The target, a nuclear transport factor 2 family protein from Alphaproteobacteria: MDAEAVFRIEHACARLIRHYANLNDAGRWEDVADLYTEDAIFCRPSAPDEEIHGRAAILSSFLARPGRMTCHLVTNIVVDVASDREAAAFSRIVLYQADPAPDGPVARHTLAQPLIGTFTDRLVLLKAGWRFSERRGSLTIR

The starting binder, a 64-residue minibinder: SEEEKEEEQRMLLEVVEEELAKAKSEGRSETVIEAFELLRRMIREGELKPTREELKQRLQAMFN

The site centred on a target helix bearing R55, A56, A57, L59, S60, F62, L63 and A64, flanked by W29 and E30 and followed by the loop R65, P66 and G67. Small alanine and serine side chains sat beside bulkier leucines, with charges at the edges. The binder faced it with helices 2 and 3 and nearby loops.

All structures and outcomes here were computed, and no affinity was measured. Each trial mutated the reference, meaning the best binder so far, and was judged against it.

## Trial 1: R28N, T31L, L39V, M42V

Binder R28 formed a salt bridge with target E30, T31 lay against target R55 and A56, L39 against target L63 and A64, and M42 against that same alanine. Mutating all four was predicted to be very harmful. No reliable binding mode emerged. Removing a charge and shortening two nonpolar side chains may both have contributed.

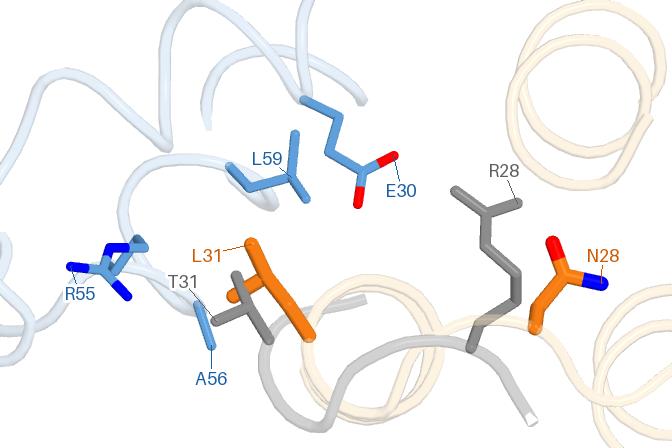
T31L and R28N near target E30, R55, A56 and L59, with old side chains gray, new ones orange and target residues blue. Each close-up shows one of several predicted models, with close polar atoms joined by dashes; only those that persist from model to model count as bonds in the text.

## Trial 2: L38S

Binder L38, on helix 2, covered target A56, A57 and S60. Serine here was predicted to be harmful. It hydrogen-bonded to target S60, and binder E54 gained a bond to the backbone of target G67, but the alanine contacts vanished. The polar bonds apparently could not repay the lost nonpolar packing.

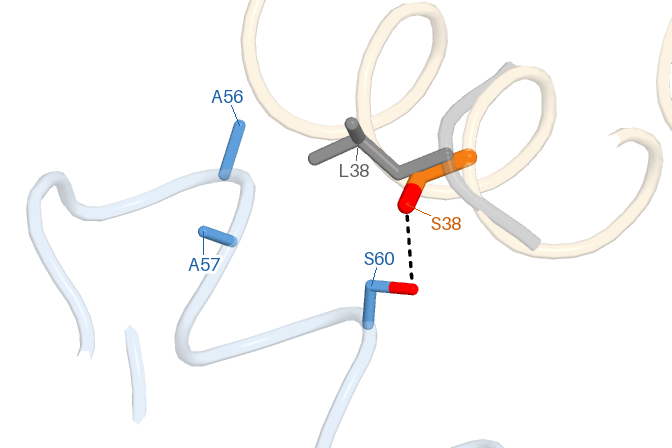
L38S beside target A56, A57 and S60.

## Trial 3: A35T, E54P

Binder A35 sat against target L59 and S60, while E54 only grazed target G67. The pair of mutations was predicted to be severely harmful, leaving the binder's placement uncertain. Branched threonine might crowd the target helix, and proline might distort helix 3.

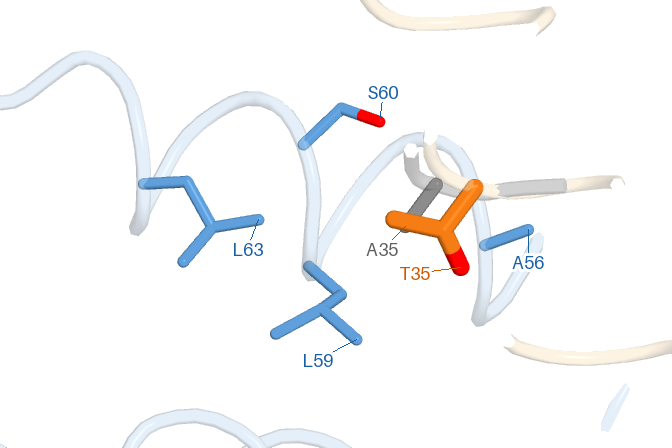
A35T among target A56, L59, S60 and L63.

## Trial 4: A35M, R58L

Along with A35, beside target L59 and S60, this trial changed binder R58, which touched target L63 and hydrogen-bonded to the backbone of target L63, R65 and P66. The result was predicted to be very harmful, with no dependable complex. A leucine side chain cannot donate hydrogen bonds, and methionine may have needed more room than alanine.

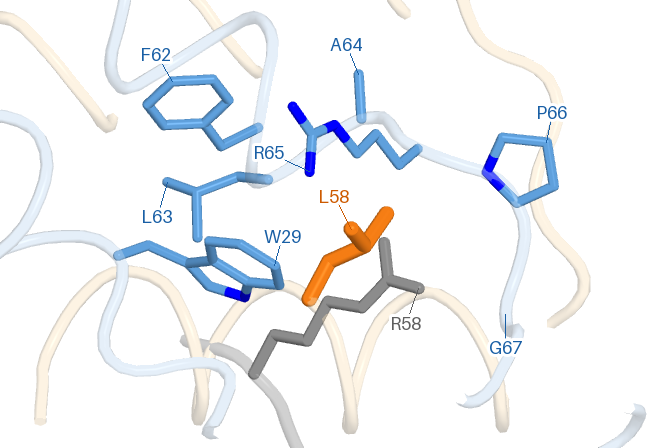
R58L, laid onto the earlier pose, near target W29 and F62 through G67.

## Trial 5: T31R, A35W, R58H, M62D

Binder T31 and A35 lined the target helix, R58 bonded to the backbone at its end, and M62 rested on target E30, L59 and L63. Their replacement was predicted to be highly harmful. The binder found no convincing position. Plausible causes included tryptophan's bulk, histidine's shorter reach and an aspartate facing leucines and a like charge.

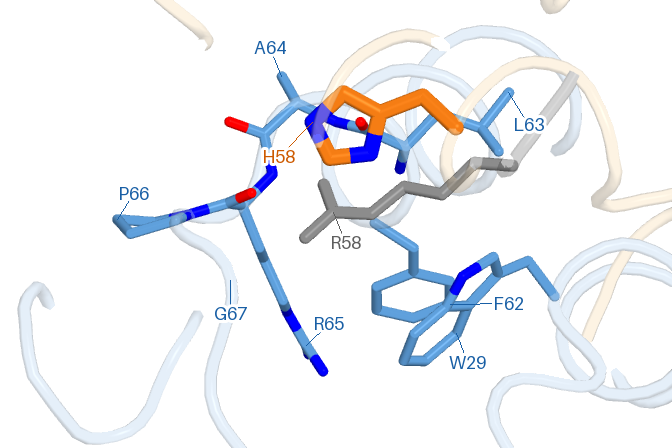
R58H, laid onto the earlier pose, near target W29 and F62 through G67.

## Trial 6: L38V, K49Y, P50L, L59Y

Binder L38 covered target A56, A57 and S60. The loop residues K49 and P50 touched target P66 and A64 respectively, and binder L59 met target L63. These mutations were predicted to be very harmful. With no trustworthy model of the complex, the shorter valine could not be separated from the three bulky additions as a cause.

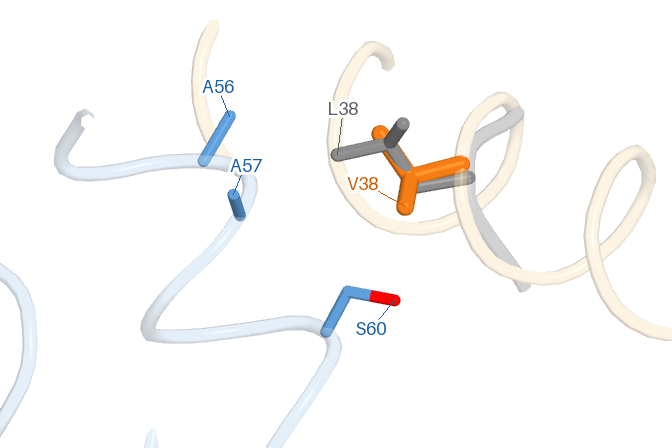
L38V beside target A56, A57 and S60.

## Trial 7: V32K, L39N, K49L, P50L

Binder V32 leaned on target E30, L39 on target L63 and A64, and K49 and P50 on target P66 and A64. Changing them together was predicted to be severely harmful, and the docking became unreliable. Asparagine at a nonpolar contact was one possible culprit among the four.

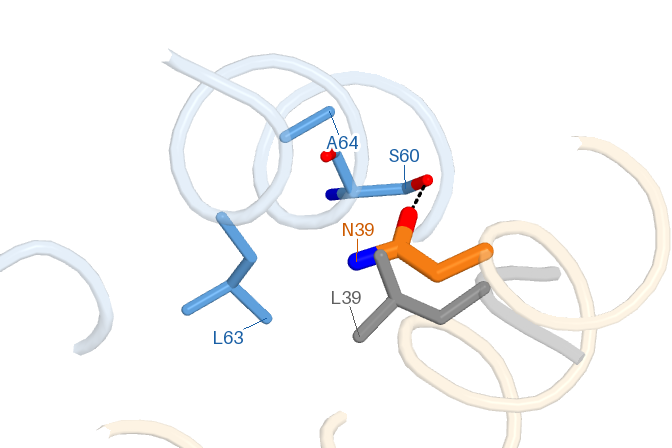
L39N near target S60, L63 and A64.

## Trial 8: L38I

The binder leucine over target A56, A57 and S60 became its isomer. This was predicted to be helpful, and the variant became the reference. I38 kept all three partners, and binder R58 gained a hydrogen bond to the backbone of target A64, although binder K49, P50 and L59 lost their contacts. Isoleucine branches closer to the backbone and perhaps fitted this shallow patch better.

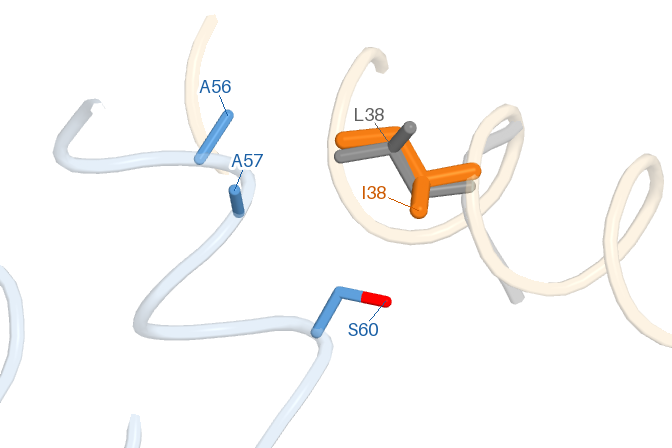
L38I beside target A56, A57 and S60.

## Trial 9: M62F

Binder M62, on helix 3, contacted target E30, L59 and L63. Phenylalanine was predicted to be harmful in this background. The ring kept those partners, but binder R58 lost its bond to target A64. A rigid ring may have accommodated the neighbouring arrangement less easily than flexible methionine.

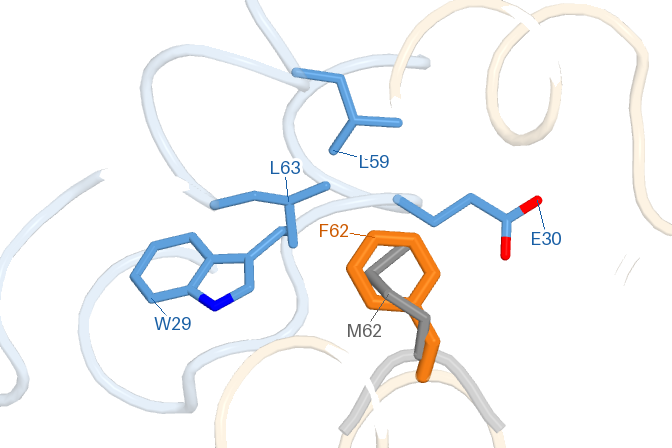
M62F near target W29, E30, L59 and L63.

## Trial 10: S29R, V32R, E34F, R58S

Binder S29 hydrogen-bonded to target E30, which V32 also touched. Binder E34 lay on target A56, and R58 bonded to the backbone of target A64 and R65. The set was predicted to be very harmful and yielded no credible pose. Two arginines near the target's glutamate did not rescue it, and serine was probably too short to replace R58.

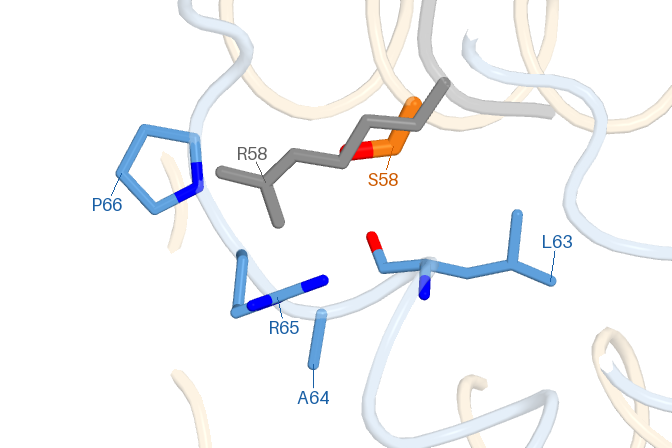
R58S, laid onto the earlier pose, near target L63 through P66.

## Trial 11: K49G, P50A

Neither binder loop residue now held a steady contact with the target. Replacing both was predicted to be helpful, and they were carried forward. G49 and A50 each formed a backbone-to-backbone hydrogen bond with target A64, against which A50 also packed. Binder A35, M42 and E54 gained contacts, while R58 and M62 each gave one up. Glycine adds flexibility, and replacing proline frees a backbone NH, which together probably let the loop meet the end of the target helix.

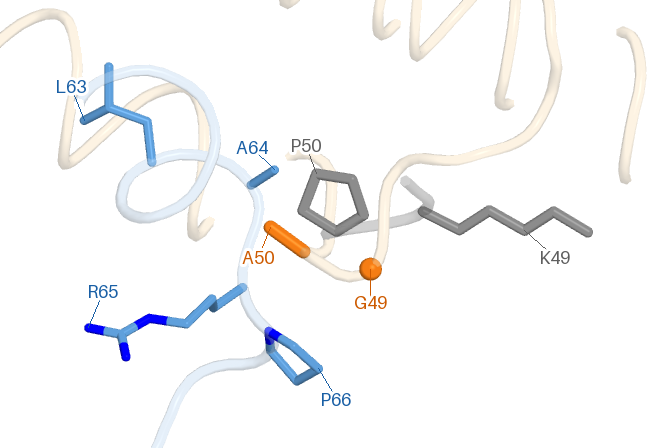
P50A and K49G near target L63 through P66, with the old binder laid onto the new pose.

## Trial 12: A35Y, L39R, A50Q, R58Q

Binder A35 and L39 fitted along the target helix between A56 and A64, while binder A50 and R58 bonded to the backbone around its end. These larger or chemically different replacements were predicted to be highly harmful. No clear binding mode remained, possibly because of crowding, a buried charge or lost hydrogen bonds.

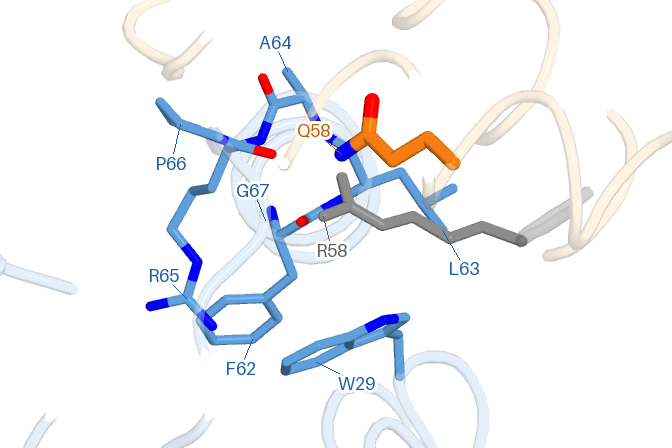
R58Q, laid onto the earlier pose, near target W29 and F62 through G67.

## Trial 13: S1G, E8R

Binder S1, at the amino terminus, and E8, in helix 1, had no steady target contacts. Their mutation was predicted to be harmful. The new residues also stayed clear, yet binder G49 lost its bond to target A64. The contacts did not explain this distant effect.

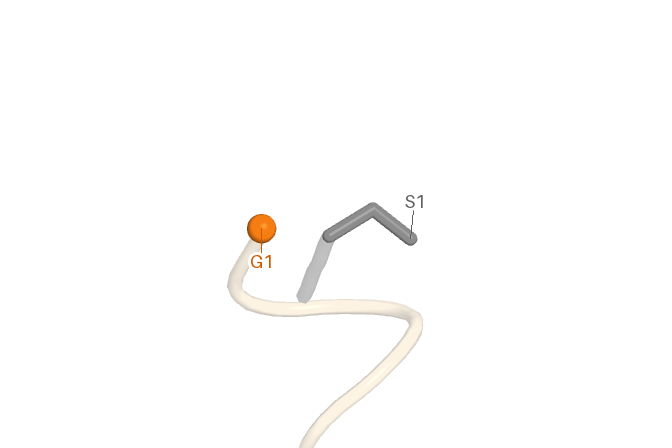
S1G, with no target residue close enough to draw.

## Trial 14: V32T, L39E

Binder V32 touched target E30, and L39 packed against target S60, L63 and A64. The polar replacements were predicted to be very harmful. T32 hydrogen-bonded to target E30 and E39 to target S60, but the binder shifted, and its A35, M42 and L48 lost contacts with the target's alanines. Glutamate was the likelier cause, since burying its charge is costly, though it was not tested alone.

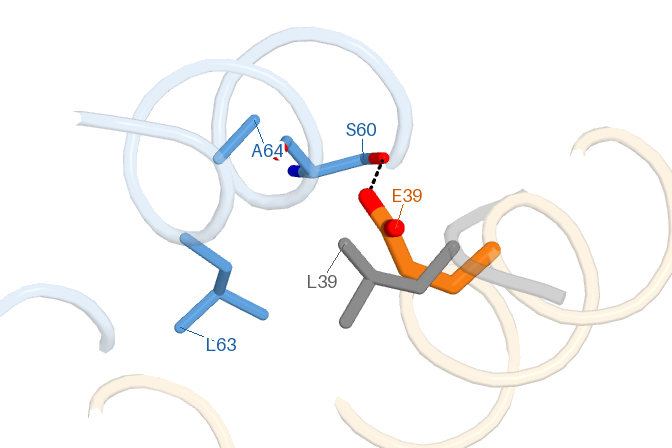
L39E near target S60, L63 and A64.

## Trial 15: R58Q

Binder R58 packed on target L63 and bonded to the backbone of target L63 and R65. On its own, glutamine was predicted to be harmful. It kept the R65 bond and added one to target W29, but released target L63, and binder G49 lost its bond to target A64. Arginine's length and multiple donors probably suited the exposed carbonyls at the helix end better.

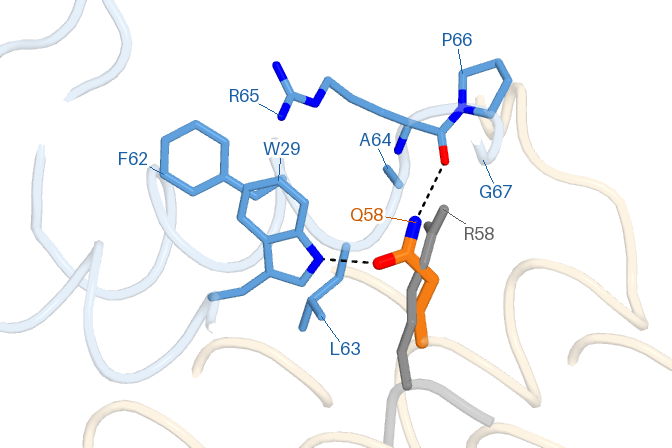
R58Q near target W29 and F62 through G67.

## Trial 16: A50W, E54V

Binder A50 packed on and bonded to target A64, and E54 bonded to the backbone of target G67. The two mutations were predicted to be severely harmful. W50 reached target L63 and still bonded to target A64, but V54 made no steady contact, and binder A35, L39 and M42 each lost an alanine partner. The large ring may have wedged helix 2 away.

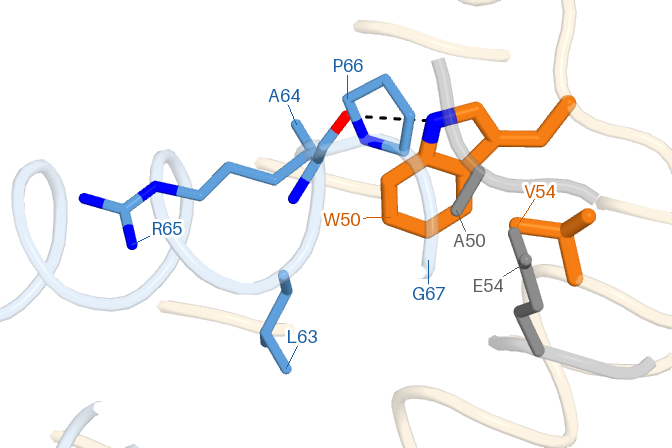
A50W and E54V near target L63 through G67.

## Trial 17: L48V, R52L, Q57R, M62F

Binder L48 touched target A64, M62 touched target E30 and L63, and R52 and Q57 had no steady partners. This combination was predicted to be helpful and became the reference. V48 kept its contact, F62 added target L59, and L52 and R57 stayed off the interface. Binder M42 moved from target A64 to S60, while binder L39 and L59 each lost a contact.

M62F alone had been predicted to be harmful in trial 9. The remodelled loop may since have changed its fit, or the accompanying mutations may have outweighed a cost.

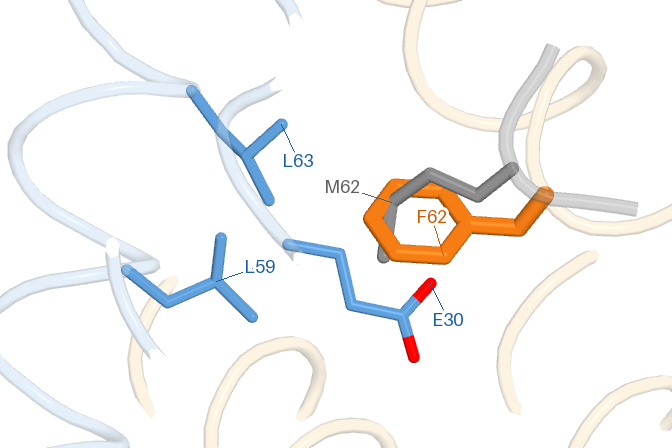
M62F near target E30, L59 and L63.

## Trial 18: S29Y, A35S, E47L, G49R

Binder S29 had no steady contact, and E47 only brushed target A64, to which G49 bonded. Binder A35 packed on target A56 and L59, with its backbone bonded to target S60. Mutating the four was predicted to be very harmful, and no reliable placement was found. Losing glycine's flexibility or making position 35 polar could each have contributed.

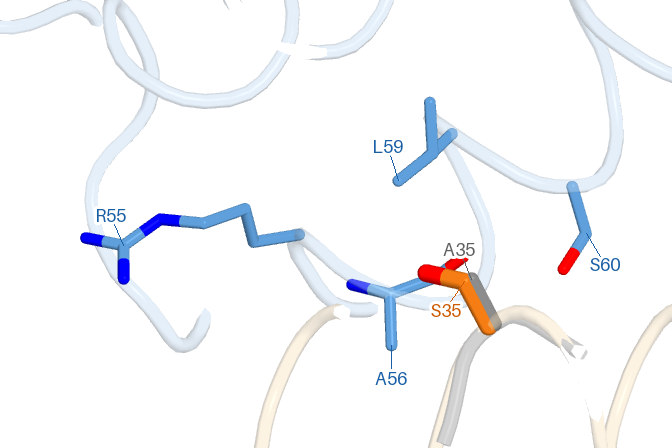
A35S, laid onto the earlier pose, near target R55, A56, L59 and S60.

## Trial 19: E14A, K56R

Binder E14 and K56, in helices 1 and 3, had no steady target partners. Changing them was predicted to be harmless, with no clear gain, so the reference stood. Both stayed off the interface, although binder L59 regained contact with target L63.

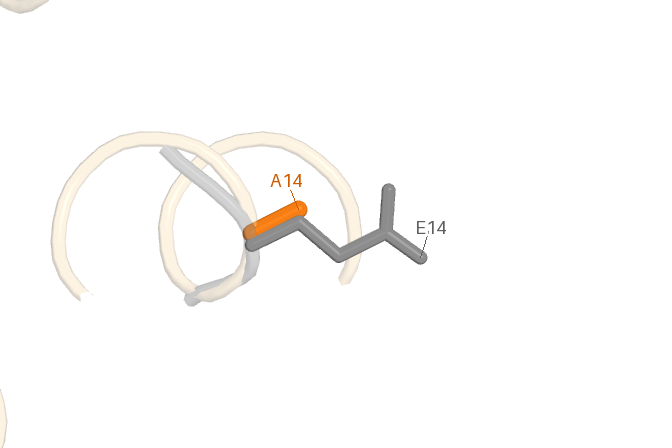
E14A, with no target residue close enough to draw.

## What the predictions favor

The best design came from trial 17 and carried L38I, L48V, K49G, P50A, R52L, Q57R and M62F. Its modelled interface was confident and predicted to be far better than the starting one.

Its sequence: SEEEKEEEQRMLLEVVEEELAKAKSEGRSETVIEAFEILRRMIREGEVGATLEELKRRLQAFFN

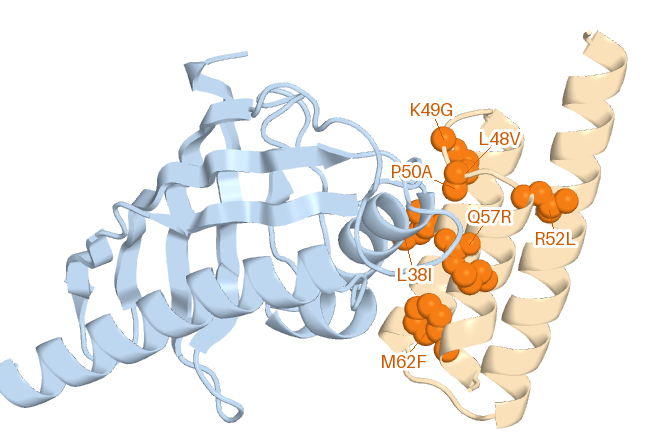
The final complex, with the target pale blue, the binder pale orange and side chains differing from the start as orange spheres.

The predictions favored nonpolar coverage of the target helix. Binder position 38 preferred isoleucine over target A56, A57 and S60, while binder F36, L39 and F62 gathered around target L63, though the benefit of F62 itself remained unproven. Binder A35 lay close against the helix, and every variant replacing it fared much worse, always alongside other mutations.

At the helix end, the predictions favored a small, flexible binder pair, G49 and A50, bonding to the backbone of target A64, and a long donor, R58, reaching the backbone of target L63 and R65. At the edges, binder R28 paired with target E30 and binder E54 with target G67.

The models argued against bulk at binder positions 35 and 50, polar residues at 38 and 39, and shorter side chains at 58, with isolated evidence only for 38 and 58. On this target, a new side-chain hydrogen bond was not predicted to make up for lost nonpolar packing.